# Designing an antibody Fv against a YCII-related domain

The target is a YCII-related domain-containing protein from Actinomycetes.

Target sequence: MALFAVIWSYTTEASVKEAAHAEHLIFVKDAAARGVLQEAGAWADGAGALLVFQAVSEDALRSLLAEDPYVKQGVVVEQHIYQWNPVIGPLVGI

Starting Fv: VH: QVQLVQSGAEVKKPGESVKVSCKASGYNFLIFFMHWVRQAPGQGLEWMGWIRPISGSTQYNEKFKGRVTITADKSTSTAYMELSSLRSEDTAVYYCARFFLYEDYWGQGTTVTVSS VL: DIQMTQSPSSLSASVGDRVTITCKASQNIKKDLAWYQQKPGKAPKLLISSATTLQSGVPSRFSGSGSGTDFTLTISSLQPEDFATYFCQQFRGGIITFGQGTKVEIK

The two are predicted to dock like this:
């Protein structure tokens, strides 16, 4: 098991984002309750997000993320994934 | 190895409360939701709610909202489920569970018997 | 909330039989469905995730199919250790709903 930081950039097309938003919230709430999504939040300007996931591999995470309505419907225009090793805070020791 | 060890069986009278504990080991307790599920004798599984231990936030099945309280003690890696105003239909085995996409872990179950 | 209806509630079968259990969701849950096996006095054991994905260590005689609202668990050739109760589970939005269970008994 490893932690991953996922950085998203969103489309500037507000209607595309609005259309996918409700189903995206259901997806991320499900992922959180299943222990795979640890944190998620939009940037202050709303142009993207930081998400923290737990997954067995980057490939498993990419397969999961491909199912998010924000990815399927083109809300996410850039996705960057970094394996993340916390050294301070409550997530240390994963 | 992941382990969830629950407190022992309880016998209660109607109107009382019960608090079941679930001690987690072998993983980081803070990063997984802890779920509670019960099963009355000869009946199916019924989800009661979850807690996110790092924040203390909870969500409850509406059936139990107002009677169930789920808490977590970060320092002992222990989750608790308290059910108040007990009725005879609350007689059940109560499980804690940690779910993950490919894996789940269940406590051994705690039998709660509510009888007059 | 999403409701899950299993059928049958019980069945009697012999070793070697093909067993089919169905689960119907009250709304479209795509493939977000799991199947559990539970033996008396034991916690449930996950068999199948995402409607069709067989878990590690689960015999290949178990299979899952379906999407949307209609899902099926199949045991191709029932073995003595398969006499148990089976539950479907959905998990939409972090709210869990189980089917009422199907008890598979020896004939």
């Amino acid at each position: 098991m490893a932690l991953f930081a996922v950085i998203w950039s969103y489309t500037t097309e507000a209607s595309v984002k609005e259309a996918a938003h409700a189903e995206h919230l259901i997806f991320v709430k499900d992922a959180a309750a299943r222990g795979v999504l640890q944190e998620a939040g939009a940037w202050a300007d709303g142009a993207g997000a930081l998400l923290v996931f737990q997954a067995v591999s980057e490939d498993a995470l990419r397969s999961l993320l491909a199912e998010d309505p924000y990815v399927k419907q083109g809300v996410v225009v850039e996705q960057h994934i970094y394996q993340w090793n916390p050294v301070i805070g409550p997530l240390v020791g994963i | 190895q992941v382990q969830l060890v629950q407190s022992g069986a309880e016998v209660k009278k109607p109107g009382e409360s019960v608090k079941v504990s679930c001690k987690a080991s072998g993983y980081n307790f803070l990063i997984f939701f802890m779920h509670w599920v019960r099963q009355a004798p000869g009946q199916g599984l019924e989800w009661m709610g979850w807690i996110r231990p790092i924040s203390g936030s909870t969500q409850y099945n509406e059936k139990f909202k107002g009677r169930v309280t789920i808490t977590a003690d970060k320092s002992t890696s222990t989750a608790y489920m308290e059910l108040s105003s007990l009725r005879s239909e609350d007689t059940a085995v109560y499980y804690c569970a940690r779910f993950f996409l490919y894996e789940d872990y269940w406590g051994q179950g705690t039998t709660v018997t509510v009888s007059s | 909330d999403i409701q899950m209806t299993q059928s049958p509630s019980s069945l009697s079968a012999s070793v070697g039989d093909r067993v089919t259990i169905t689960c119907k969701a009250s709304q479209n849950i795509k493939k977000d469905l799991a199947w559990y096996q539970q033996k008396p006095g034991k916690a449930p054991k996950l068999l199948i995730s995402s409607a069709t994905t067989l878990q590690s260590g689960v015999p290949s005689r178990f299979s899952g199919s379906g999407s949307g609202t209609d899902f099926t668990l199949t045991i191709s050739s029932l073995q003595p250790e398969d006499f148990a109760t089976y539950f479907c589970q959905q998990f939409r939005g972090g709210i869990i709903t189980f089917g009422q269970g199907t008890k598979v008994e020896i004939k």

Every structure and binding outcome here is a prediction from modeled complexes, not a measurement.

## The heavy-chain loops and CDR-L3

The first variant is heavy-chain I31M+F100L, with each chain numbered sequentially. I31 rests against target Q38, L91 and I94 and hydrogen-bonds to Q38 through its backbone, while F100 covers target M1, G35, V36 and Q54. The result is a predicted loss of affinity. No reliable pose emerges, so poorer shape matching is only a guess, and either substitution could be responsible.

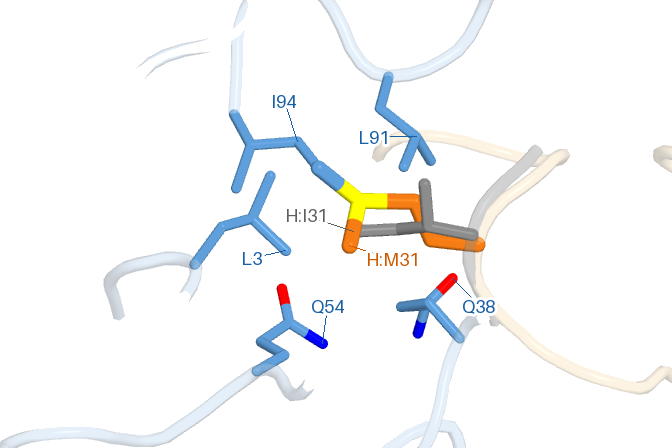
Heavy-chain I31M beside target Q38, L91 and I94, with the old side chain gray, the new one orange and target residues blue. In every panel, a dashed line is a polar contact in that particular model; the description keeps to bonds found in a majority of the models.

Next, heavy-chain R52N accompanies light-chain F91Y+G93S. R52 hydrogen-bonds to the target's Q38 backbone and pairs with its E39, F91 lies against target A33 and R34, and G93 grazes target I26, K29 and D30. This form is predicted to perform worse than the template, which is still the starting Fv. Its placement is uncertain, but a short, neutral asparagine cannot reproduce arginine's salt bridge, which may contribute.

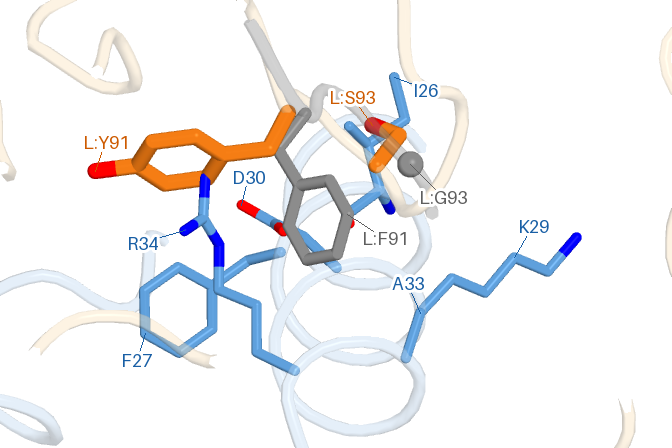
Light-chain F91Y+G93S, overlaid on the template's pose near target I26, D30, A33 and R34.

Now take heavy-chain I31R with light-chain F91D+R92K. I31 and F91 have the contacts just described, while R92 forms a salt bridge with target E23 and leans on target I26. Together these substitutions are expected to raise affinity, and the variant becomes the template.

R31 touches target L3 and L91, hydrogen-bonds to the L91 backbone, and uses its own backbone to bond with target Q38 and Q54. D91 pairs with target R34, and light-chain G93 gains a backbone hydrogen bond to target D30. K92 makes little contact, however, and the bridges to target E23 and E39 disappear. Arginine's long stem and polar tip plausibly suit a site mixing leucines with backbone carbonyls, though its contribution is not isolated.

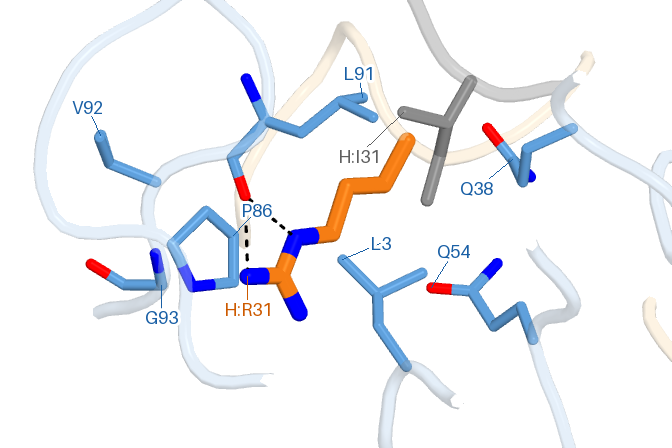
Heavy-chain I31R among target L3, Q38, Q54 and L91.

## Around target P90

Heavy-chain I54D replaces a side chain nestled against target P90 and L91. If tested, it is predicted to come out far behind the template. The model finds no convincing pose. A likely reason is that aspartate gives up hydrophobic contact and must shed water beside nonpolar residues that cannot compensate its charge.

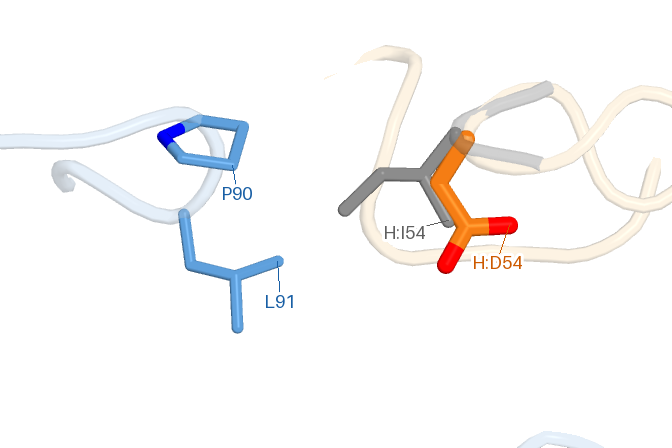
Heavy-chain I54D, overlaid on the template's pose beside target P90 and L91.

Heavy-chain N28I changes an amide that hydrogen-bonds to the target backbone at P90 and V92. In the modeled complex, this is an affinity-reducing change. I28 touches target G93 instead, and heavy-chain Y102 loses contact with target V56. Isoleucine's side chain cannot hydrogen-bond, and its new packing apparently does not make up the difference.

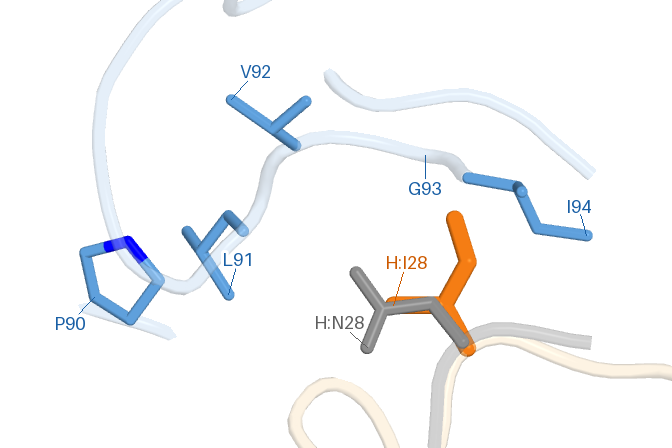
Heavy-chain N28I along the target loop from P90 to I94.

## Target D30 to E39 and the neighboring surface

Heavy-chain F33M+W50M+R52N alters a cluster in which F33 contacts target A33 and G35, W50 contacts target A33, and R52 bonds to the target's Q38 backbone. The outcome is a large predicted loss of affinity. No dependable contacts can be read, but trading two rigid rings for flexible chains while shortening the arginine probably leaves this surface poorly supported.

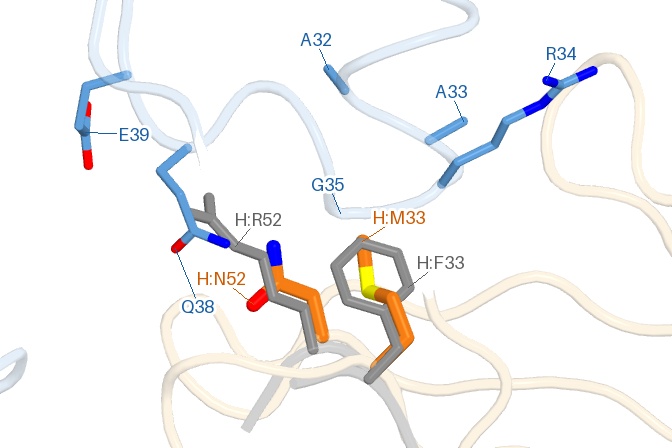
Heavy-chain F33M+R52N, overlaid on the template's pose near target A33, G35, Q38 and E39.

Heavy-chain W50Y+R52Y revisits the contacts with target A33 and Q38, leaving F33 in place. This form is computed to perform far worse than the template. It also lacks a trustworthy pose. Keeping rings at heavy-chain 33 and 50 is not enough here, perhaps because tyrosine at 52 lacks arginine's flexible reach and positive charge.

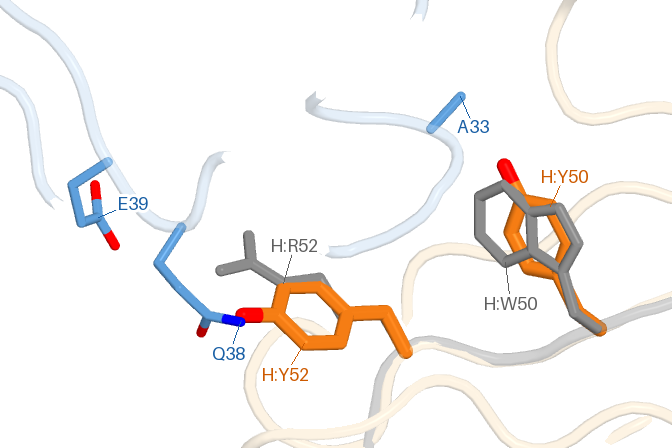
Heavy-chain W50Y+R52Y, overlaid on the template's pose beside target A33, Q38 and E39.

Light-chain G93F adds a ring to a residue whose backbone hydrogen-bonds to target D30. The substitution is expected to leave affinity about intact, and the template keeps glycine. F93 retains the bond and adds packing against target I26 and D30, while light-chain K92 ends up near the similarly charged target R34. Those effects may offset each other.

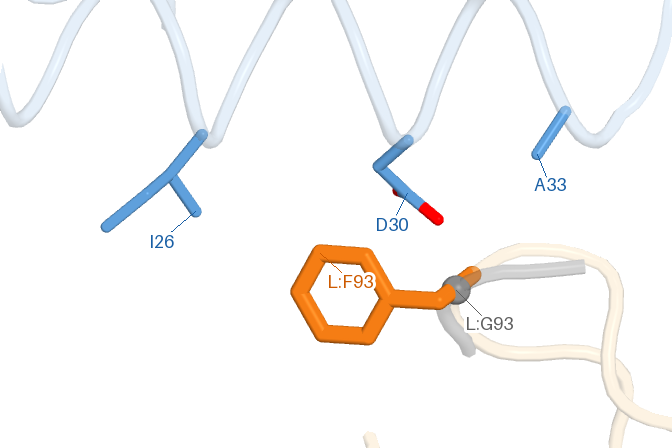
Light-chain G93F beside target I26, D30 and A33.

Heavy-chain I54L comes with light-chain D91F, which restores the starting residue. In the template, I54 touches target P90 and L91, and D91 pairs with target R34. This variant is predicted to come out ahead of the template, and both substitutions carry forward.

L54 keeps the P90 contact. F91 lies against target A33 and R34 and hydrogen-bonds to R34 through its backbone, while heavy-chain R52 regains its bridge to target E39. Aromatic packing may be worth more than the D91 salt bridge, in which case aspartate was merely a passenger earlier, but leucine could equally account for the gain.

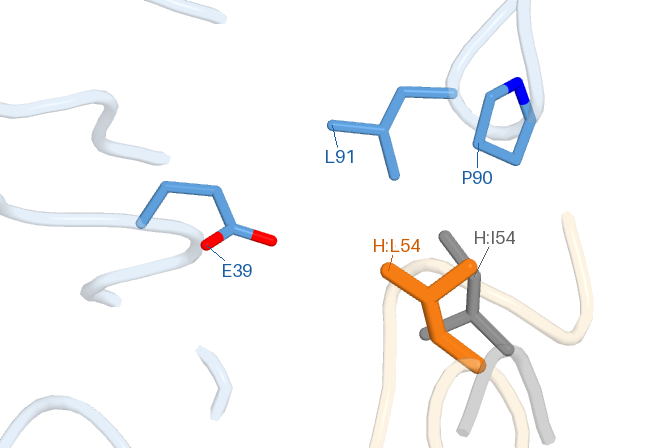
Heavy-chain I54L near target E39, P90 and L91.

In heavy-chain R31T+W50Y+R52N, the outgoing R31 engages target L3, Q38, Q54 and L91, W50 only brushes target A33, and R52 holds target Q38 and E39. The prediction is a strongly affinity-reducing change. The binding geometry is unresolved, though threonine and asparagine are probably too short to replace the arginines' contacts.

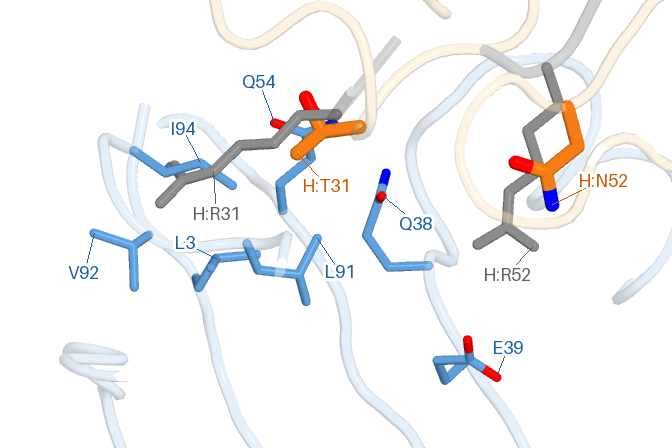
Heavy-chain R31T+R52N with target L3, Q38, E39, Q54 and L91.

## CDR-H3 and its neighbors

Heavy-chain L54W+F99W with light-chain G94F enlarges three residues. L54 sits on target P90, F99 skims target R34, and G94 is at the edge of contact with target D30 and A33. Predicted affinity drops sharply. Crowding is a reasonable suspicion, but without a credible pose no particular clash can be identified.

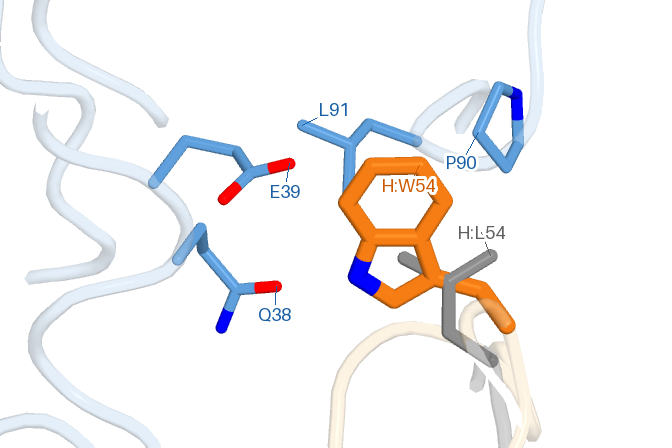
Heavy-chain L54W near target Q38, E39, P90 and L91.

Heavy-chain L101P changes a CDR-H3 residue currently resting on target R34. Against the target, this form is predicted to perform far better than the template, and takes its place. P101 contacts target V36 instead, a modest shift that does not explain so large a gain. Proline restricts the backbone, so it may hold the loop, including the adjacent F100, in a shape suited to binding.

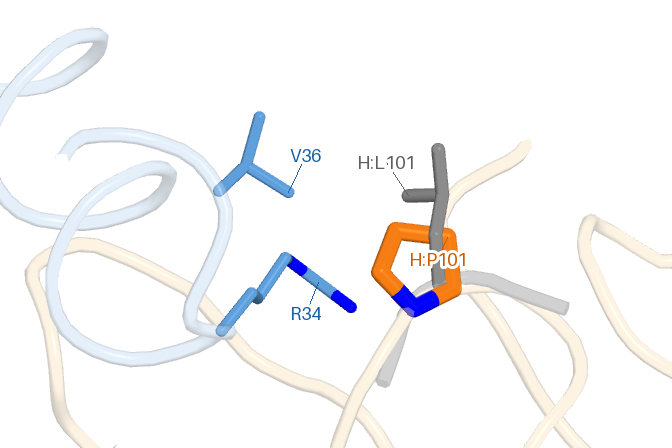
Heavy-chain L101P beside target R34 and V36.

Heavy-chain F33L removes a ring spanning target A32 and A33. This is expected to lower affinity. L33 reaches only target A33, heavy-chain H35 loses its hydrogen bond to that residue's backbone, and light-chain K92 leaves target I26. The two alanines offer a shallow surface, which a flat ring probably covers better than a branched side chain.

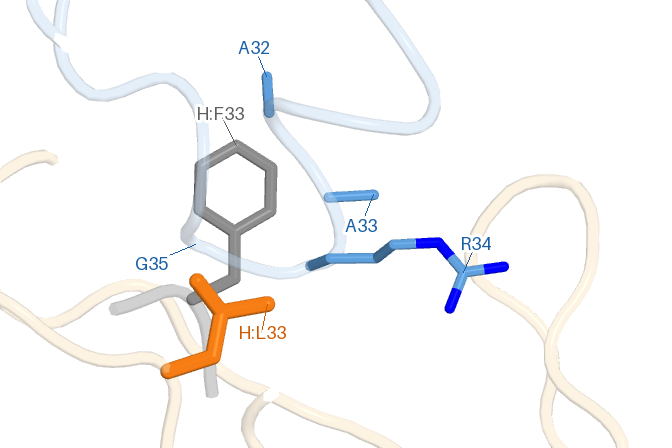
Heavy-chain F33L against target A32, A33, R34 and G35.

Heavy-chain F32H+H35I changes F32, which touches target M1 and Q54, and H35, which bonds to the target's A33 backbone. For the modeled complex, this is a severely affinity-reducing change. The variant cannot be placed with confidence. Isoleucine cannot supply the side-chain hydrogen bond, and the more polar histidine may suit target M1 less well.

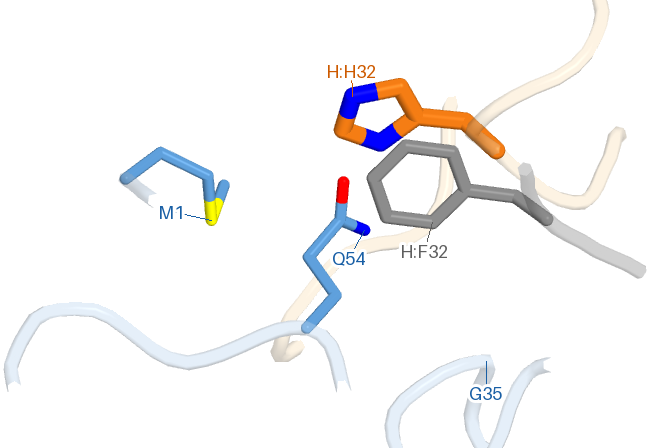
Heavy-chain F32H near target M1, G35 and Q54.

Heavy-chain F100M is paired with light-chain G93L. F100 covers target M1, G35, V36 and Q54, and G93 makes its backbone bond to target D30. If tested, this variant is expected to finish behind the template.

M100 touches the same residues, and L93 keeps the bond while adding contact with target K29 and D30. Heavy-chain R31, however, trades its side-chain contacts with target Q54 for a backbone bond. The contacts give no clear explanation, but since light-chain 93 tolerated phenylalanine earlier, losing the rigid ring at heavy-chain 100 seems the likelier cause.

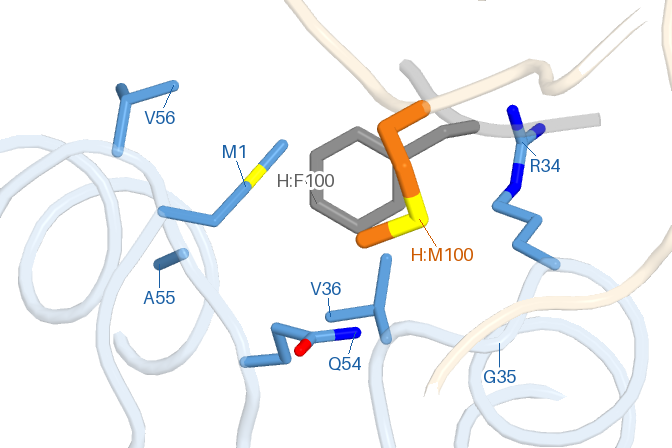
Heavy-chain F100M among target M1, G35, V36 and Q54.

## The whole interface

The best design carries heavy-chain I31R+I54L+L101P and light-chain R92K. It is predicted to bind far better than the starting Fv, with moderate confidence in the modeled interface.

Final Fv: VH: QVQLVQSGAEVKKPGESVKVSCKASGYNFLRFFMHWVRQAPGQGLEWMGWIRPLSGSTQYNEKFKGRVTITADKSTSTAYMELSSLRSEDTAVYYCARFFPYEDYWGQGTTVTVSS VL: DIQMTQSPSSLSASVGDRVTITCKASQNIKKDLAWYQQKPGKAPKLLISSATTLQSGVPSRFSGSGSGTDFTLTISSLQPEDFATYFCQQFKGGIITFGQGTKVEIK

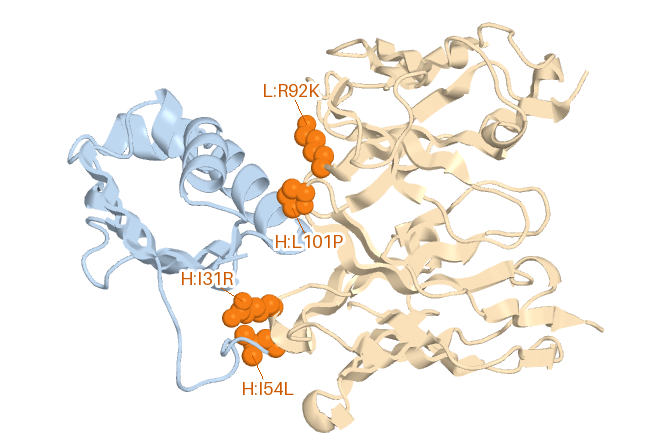
The final complex, with the target pale blue, the binder pale orange and side chains that differ from the start as orange spheres.

The predictions most clearly favor four heavy-chain features, each supported by a single substitution: proline at 101 beside target V36, an aromatic ring at 33 over target A32 and A33, a hydrogen-bonding amide at 28 facing the target's P90 loop, and a medium-sized aliphatic residue at 54 against target P90.

Combined substitutions more tentatively favor heavy-chain arginines at 31 and 52 to reach the target's backbone and E39, phenylalanines at 32 and 100 around target M1 and Q54, and histidine at 35 for the target's A33 backbone. On the light chain, phenylalanine at 91 fits against target A33 and R34, while 93 bonds through its backbone and shows no gain from added bulk.

The predictions argue against an acidic residue at heavy-chain 54, shortening the heavy-chain arginines, swapping contact rings or hydrogen-bonding side chains for aliphatic ones, and adding several large rings at once.